# Mutations in a minibinder against a MerR family regulator

The target is a MerR family transcriptional regulator from Actinomycetes, or possibly one domain of it.

Target sequence: MTTPRYVLARRPGMQLDDFAKRCALHPDMVRRLVALGLVACQQDARGDLRFEPSALLTVGRIQRLRTGLGLNYAAIGLVLDLLDHIEELESDSRRRRASRWTSTS

Starting binder sequence: MSDEGLSVDERFERLIRRARRESPRLADALRRVVRAMSGLPEELREALVELLAGMGDPEPLIRFLASHLN

Predicted complex (target, then binder):
Amino acid sequence: MTTPRYVLARRPGMQLDDFAKRCALHPDMVRRLVALGLVACQQDARGDLRFEPSALLTVGRIQRLRTGLGLNYAAIGLVLDLLDHIEELESDSRRRRASRWTSTS
Amino acid sequence: MSDEGLSVDERFERLIRRARRESPRLADALRRVVRAMSGLPEELREALVELLAGMGDPEPLIRFLASHLN
């Protein structure tokens, strides 16, 4: 009997129509956000788009940047790219936490 | 890139001076954002400075970005 790795497997994402309804956006707008690189998705075997729950948080951030700061989607993409770089630095720091404690200042 | 005439760093310095006229805390926040961007691609840095310079009120964006820094 093999170790049950499937316990950590991610569930299938939500379909475009359901995702768009949850975001209060037309499906065409969601497709545009994907095409602009603002929202990540996967394609299933049938070619249908699938969205992870974390994408809901991303759309929420996009909407707040748009309505709260008046940014167009290109500017929002810049902001999201910057945040991704910040998250990459945090991920590297977390992964190297043990070695960082080895008296390197 | 003579079409702009200024380096990205010079453009950020101008923004920091403008922010200081409004609030020393805002200038400090922007300086932190610029420092955090020093390792990022030039296109991204240039796009941000262009965005901030063109905004009528860049303070909420500066505060948002700074809130994601250490």

All structures and effects on binding described here are computed predictions, not measurements.

## A47V

Replacing Ala47 with valine in the binder's helix 3 is predicted to be deleterious. Alanine rests against target Leu78, whereas the mutant cannot be placed reliably on the target. Valine's β-branched side chain may fit this helical site poorly.

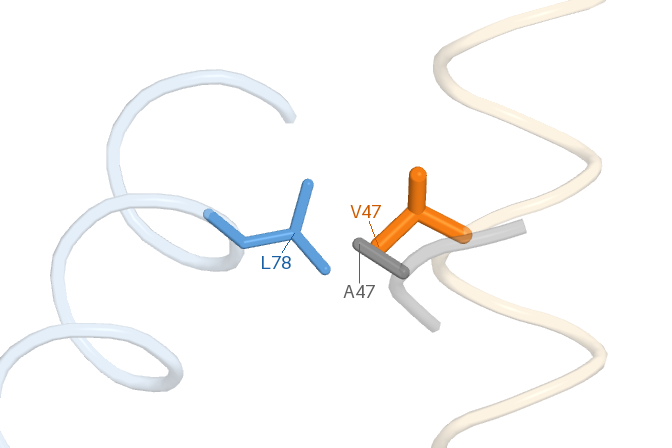
A47V beside target Leu78, with the old side chain in gray, the new one in orange and the target residue in blue. Each close-up shows one of several predicted models, with close polar atoms joined by dashes; the description keeps to bonds found in a majority of the models.

## H68E

The H68E mutant, altered in helix 4, ranks far better than the starting design. Glutamate keeps the histidine's contact with target Leu83 and adds salt bridges to target Arg61 and Arg64, a charge pairing that probably explains the gain. Elsewhere, binder Leu40 reaches target Ile86, while binder Phe64 leaves target Leu83. This mutant becomes the parent.

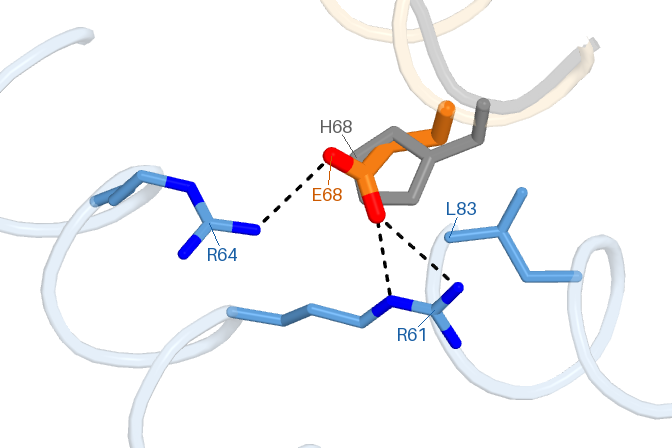
H68E with target Arg61, Arg64 and Leu83, the old binder superimposed on the new pose.

## A47K

Lysine at position 47 is predicted to be neutral and is not kept. It lies against target Leu78 as alanine does. Length alone therefore seems no obstacle here, and valine's difficulty may lie in branching close to the backbone.

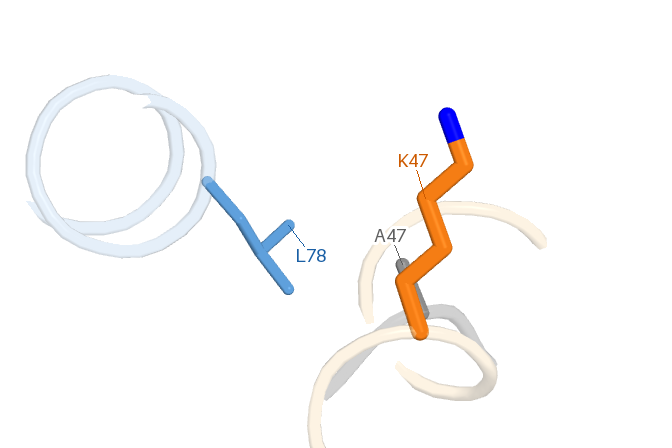
A47K next to target Leu78.

## G39Y

With tyrosine replacing Gly39, in the loop after helix 2, the binder ranks worse. Either residue only grazes target Leu89, so the contacts do not explain the result.

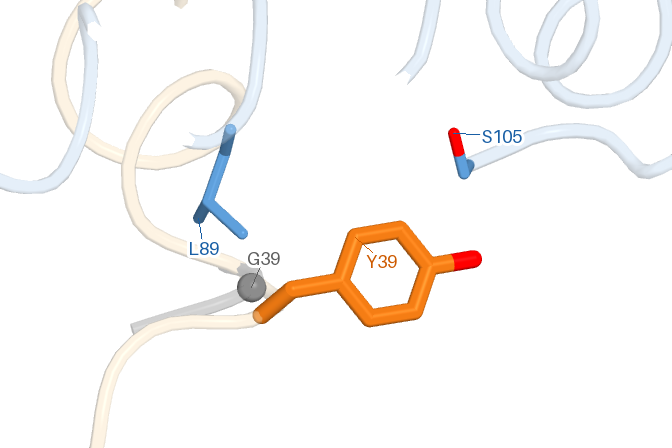
G39Y with target Leu89 and Ser105.

## G39H

Histidine at the same loop position is also predicted to be deleterious. Contact with target Leu89 remains marginal. Both results would make sense if the loop relies on backbone angles that glycine adopts more easily than other residues.

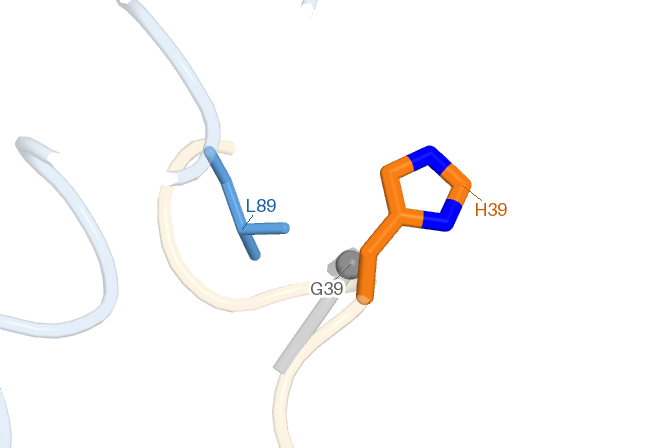
G39H near target Leu89.

## L69F

The L69F mutation, at the end of helix 4, is predicted to be strongly deleterious. Phenylalanine retains target Ile86 and adds Leu83, while binder Pro41 and Leu48 pick up target His85 and Leu78, respectively. However, binder Pro60 and Leu61 lose the target's own Leu69, and binder Glu68 loses its salt bridge to target Arg64. The bulky ring may shift the binder, trading valuable contacts for less useful ones.

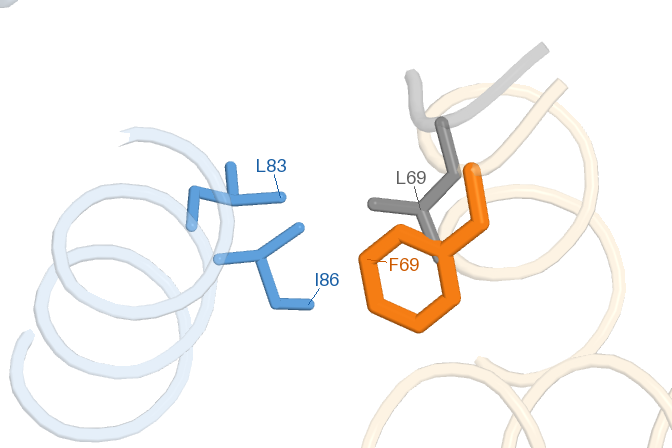
L69F against target Leu83 and Ile86.

## A36K

Exchanging Ala36 for lysine in helix 2 gives a mutant that ranks better. The contact with target Ile86 persists, and a salt bridge forms to target Glu90. Lysine seems suited to this pair, offering a hydrocarbon stem to the isoleucine and a positive tip to the glutamate. A36K joins H68E in the parent.

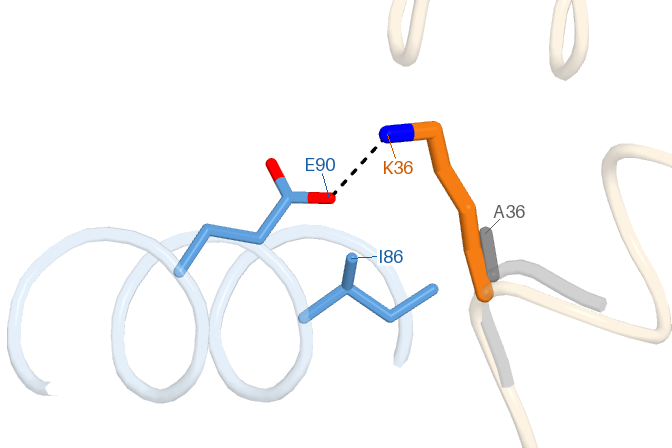
A36K with target Ile86 and Glu90.

## E22Q

In helix 1, E22Q is predicted to be neutral. Neither glutamate nor glutamine makes lasting contact with the target, so the charge presumably matters little to recognition. The parent keeps Glu22.

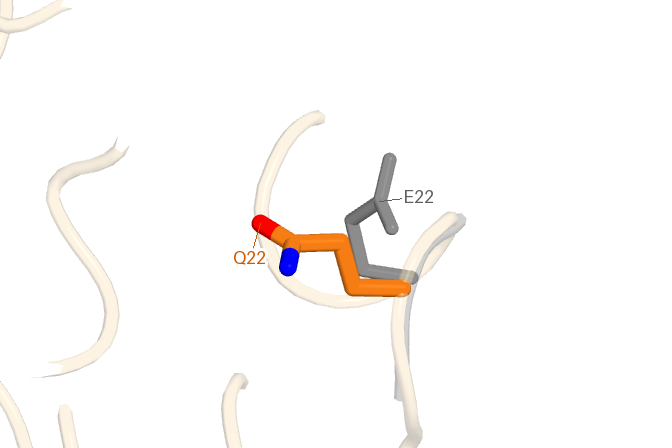
E22Q, with no target residue near enough to be drawn.

## K36S

Serine in place of Lys36 ranks worse than the parent. It still touches target Ile86, but the salt bridge to target Glu90 is gone. Since alanine, serine and lysine all meet Ile86, lysine's advantage most likely comes from the ion pair.

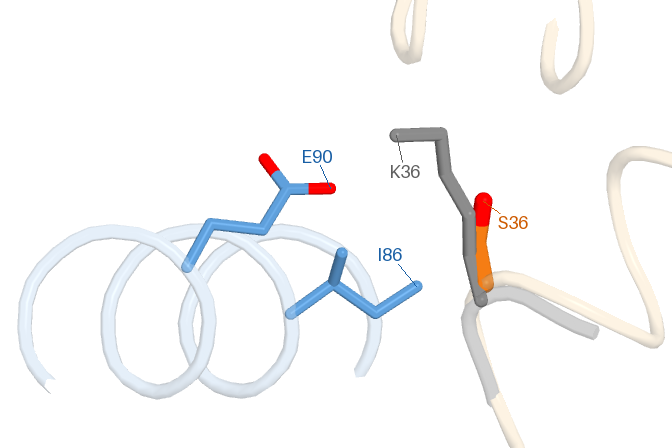
K36S with target Ile86 and Glu90.

## L40K

The mutation L40K, in the loop between helices 2 and 3, is predicted to be strongly deleterious. Leucine nestles among target Leu82, His85 and Ile86, whereas lysine finds no stable partner. Binder Lys36 also loses target Ile86 and Glu90. New contacts from binder Met55, Leu61 and Phe64 to target Leu71, Val79 and Leu69, respectively, do not compensate. A charge on this largely nonpolar patch appears to dislodge one end of the interface.

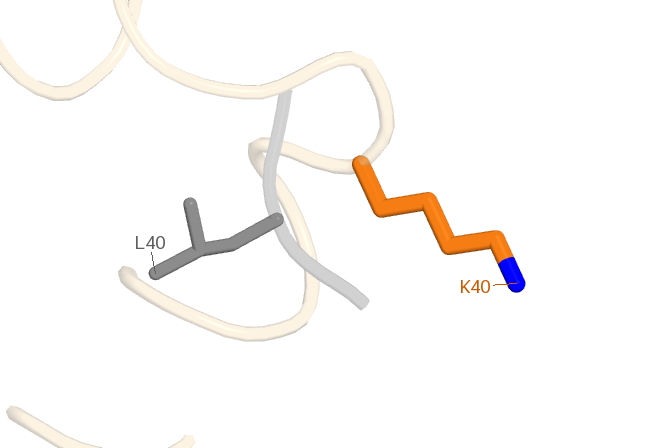
L40K, with the old binder superimposed on the new pose and no target residue close enough to show.

## L44H

When Leu44 in helix 3 becomes histidine, the binder ranks worse. The side chain's contact moves from target His85 to Leu82, and binder Phe64 regains target Leu83. A polar imidazole ring is probably a poorer match for this surface than an aliphatic group.

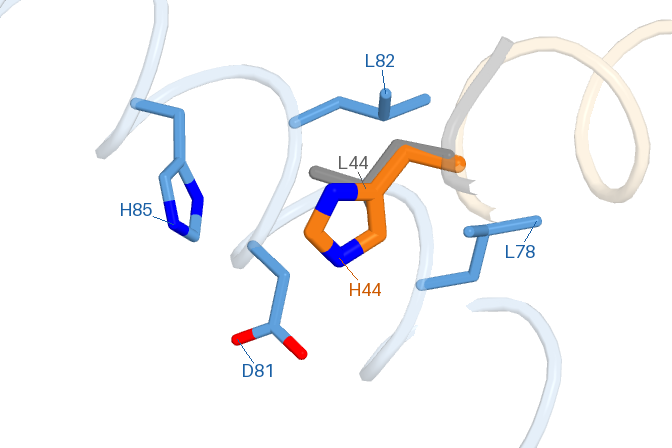
L44H among target Leu78, Asp81, Leu82 and His85.

## A47T, L48K and L69I

Combining A47T and L48K in helix 3 with L69I in helix 4 is predicted to be strongly deleterious. In the parent, Ala47 meets target Leu78, Leu48 meets target Leu82, and Leu69 meets target Leu83 and Ile86. The mutant has no dependable bound arrangement. Burying a lysine or adding β-branched residues to helices could be responsible, but their effects cannot be separated.

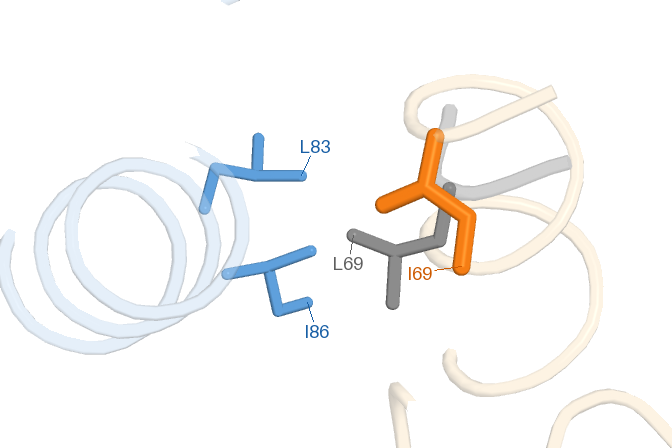
The L69I mutation with target Leu83 and Ile86.

## M37W, L61W and E68A

A mutant carrying M37W in helix 2 with L61W and E68A in helix 4 ranks far worse. The parent's Met37 brushes target Leu82 and Ile86, its Leu61 lies on target Leu69, and its Glu68 pairs with target Arg61 and Arg64. How the mutant sits on the target is uncertain. Removing the carboxylate is a plausible cause, as is crowding by either tryptophan.

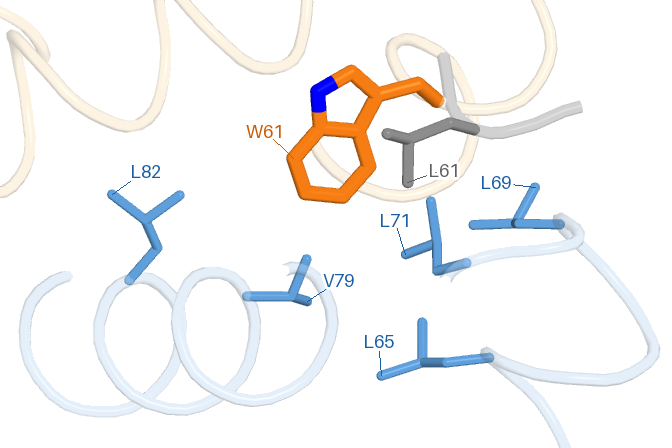
The L61W mutation among target Leu65, Leu69, Leu71, Val79 and Leu82.

## F64E

Glutamate in place of Phe64, in helix 4, is predicted to be strongly deleterious. The aromatic ring covers target Arg61, Arg64 and Leu65, whereas glutamate offers only a salt bridge to Arg64. An extra ion pair apparently cannot replace broad packing, even beside arginines, whose long stems also provide nonpolar surface.

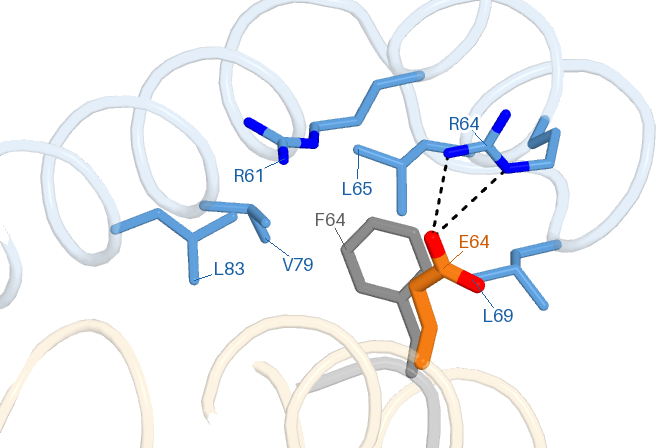
F64E with target Arg61, Arg64, Leu65 and their neighbors.

## L40H, L44S and F64T

Together, L40H in the loop, L44S in helix 3 and F64T in helix 4 rank far worse than the parent. The original leucines between them cover target Leu82, His85 and Ile86, and the phenylalanine covers target Arg61, Arg64 and Leu65. No convincing complex emerges for the mutant. Losing hydrophobic side chains at both ends of the interface is a likely reason, though no single mutation can be blamed.

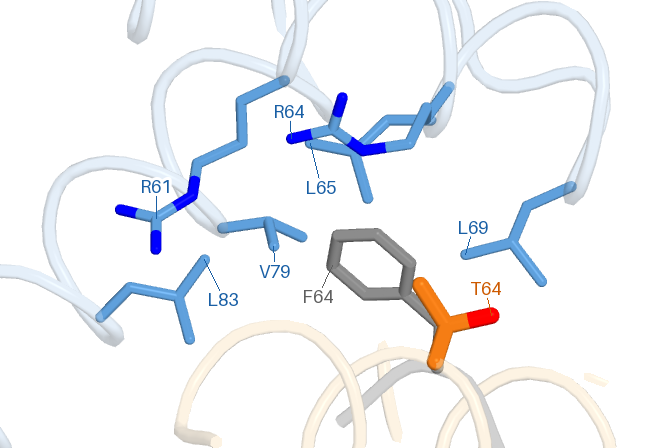
The F64T mutation with target Arg61, Arg64, Leu65 and their neighbors.

## L40V, L44I and S67E

The combination of L40V in the loop, L44I in helix 3 and S67E in helix 4 is predicted to be beneficial. Binder Val40 keeps target Leu82 and His85 but gives up Ile86. Binder Ile44 retains target His85 and adds Leu82, which binder Leu48 no longer touches. Position 67 makes no persistent contact before or after.

The aliphatic exchanges may refine the fit, and the added negative charge may complement the target's arginines from a distance, but the individual contributions are unknown. All three mutations pass into the parent.

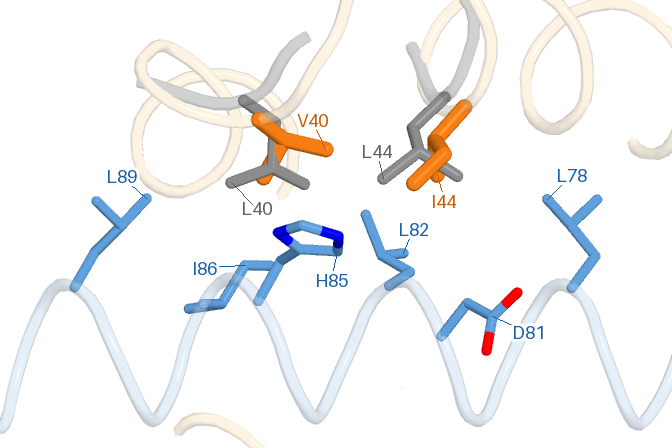
L40V and L44I with target Leu78, Asp81, Leu82, His85, Ile86 and Leu89.

## E68K

Reversing the charge at position 68 with E68K gives a mutant that ranks far worse. The salt bridges to target Arg61 and Arg64 disappear, and lysine only skims target Leu83. Other contacts rearrange: binder Pro60 and Leu61 leave target Leu69, and binder Phe64 exchanges target Arg61 for that leucine. Repulsion by the arginines is the likely cause, consistent with glutamate's advantage over histidine here.

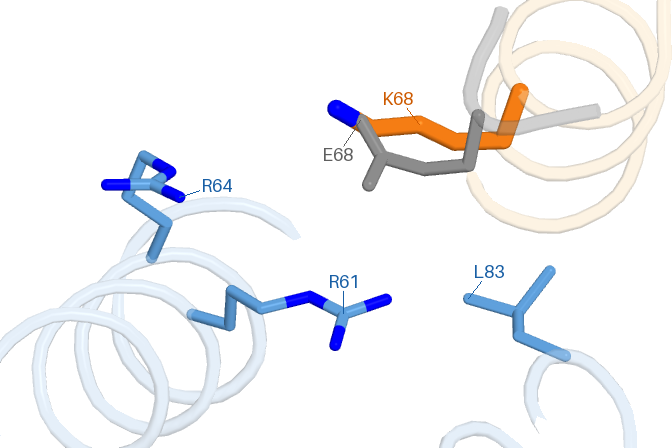
E68K with target Arg61, Arg64 and Leu83.

## The resulting binder and the target's preferences

The best design carries A36K, L40V, L44I, S67E and H68E. It ranks far better than the starting binder, and its interface is predicted with confidence.

Final binder sequence: MSDEGLSVDERFERLIRRARRESPRLADALRRVVRKMSGVPEEIREALVELLAGMGDPEPLIRFLAEELN

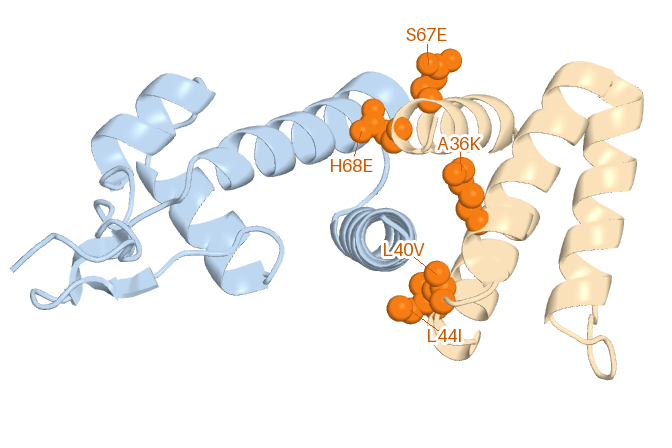
The whole final complex, with the target in pale blue, the binder in pale orange and the side chains that differ from the start as orange spheres.

The predictions favor a binder that covers the target's helical, mostly nonpolar surface with hydrophobic side chains. Aliphatic residues at binder positions 40 and 44 suit target Leu82 and His85. Phenylalanine at 64 suits target Arg61, Arg64 and Leu65, and leucine at 69 suits target Leu83 and Ile86. Binder Ala47 and Leu51 extend the packing to target Leu78, and binder Pro60 and Leu61 to target Leu69.

At the edges of this surface, the predictions favor complementary charges: above all glutamate at binder position 68, facing target Arg61 and Arg64, and then lysine at 36, facing target Glu90. They disfavor a positive charge at binder position 40 or 68, glutamate at 64, histidine at 44, phenylalanine at 69, valine at 47 and aromatic replacements for Gly39.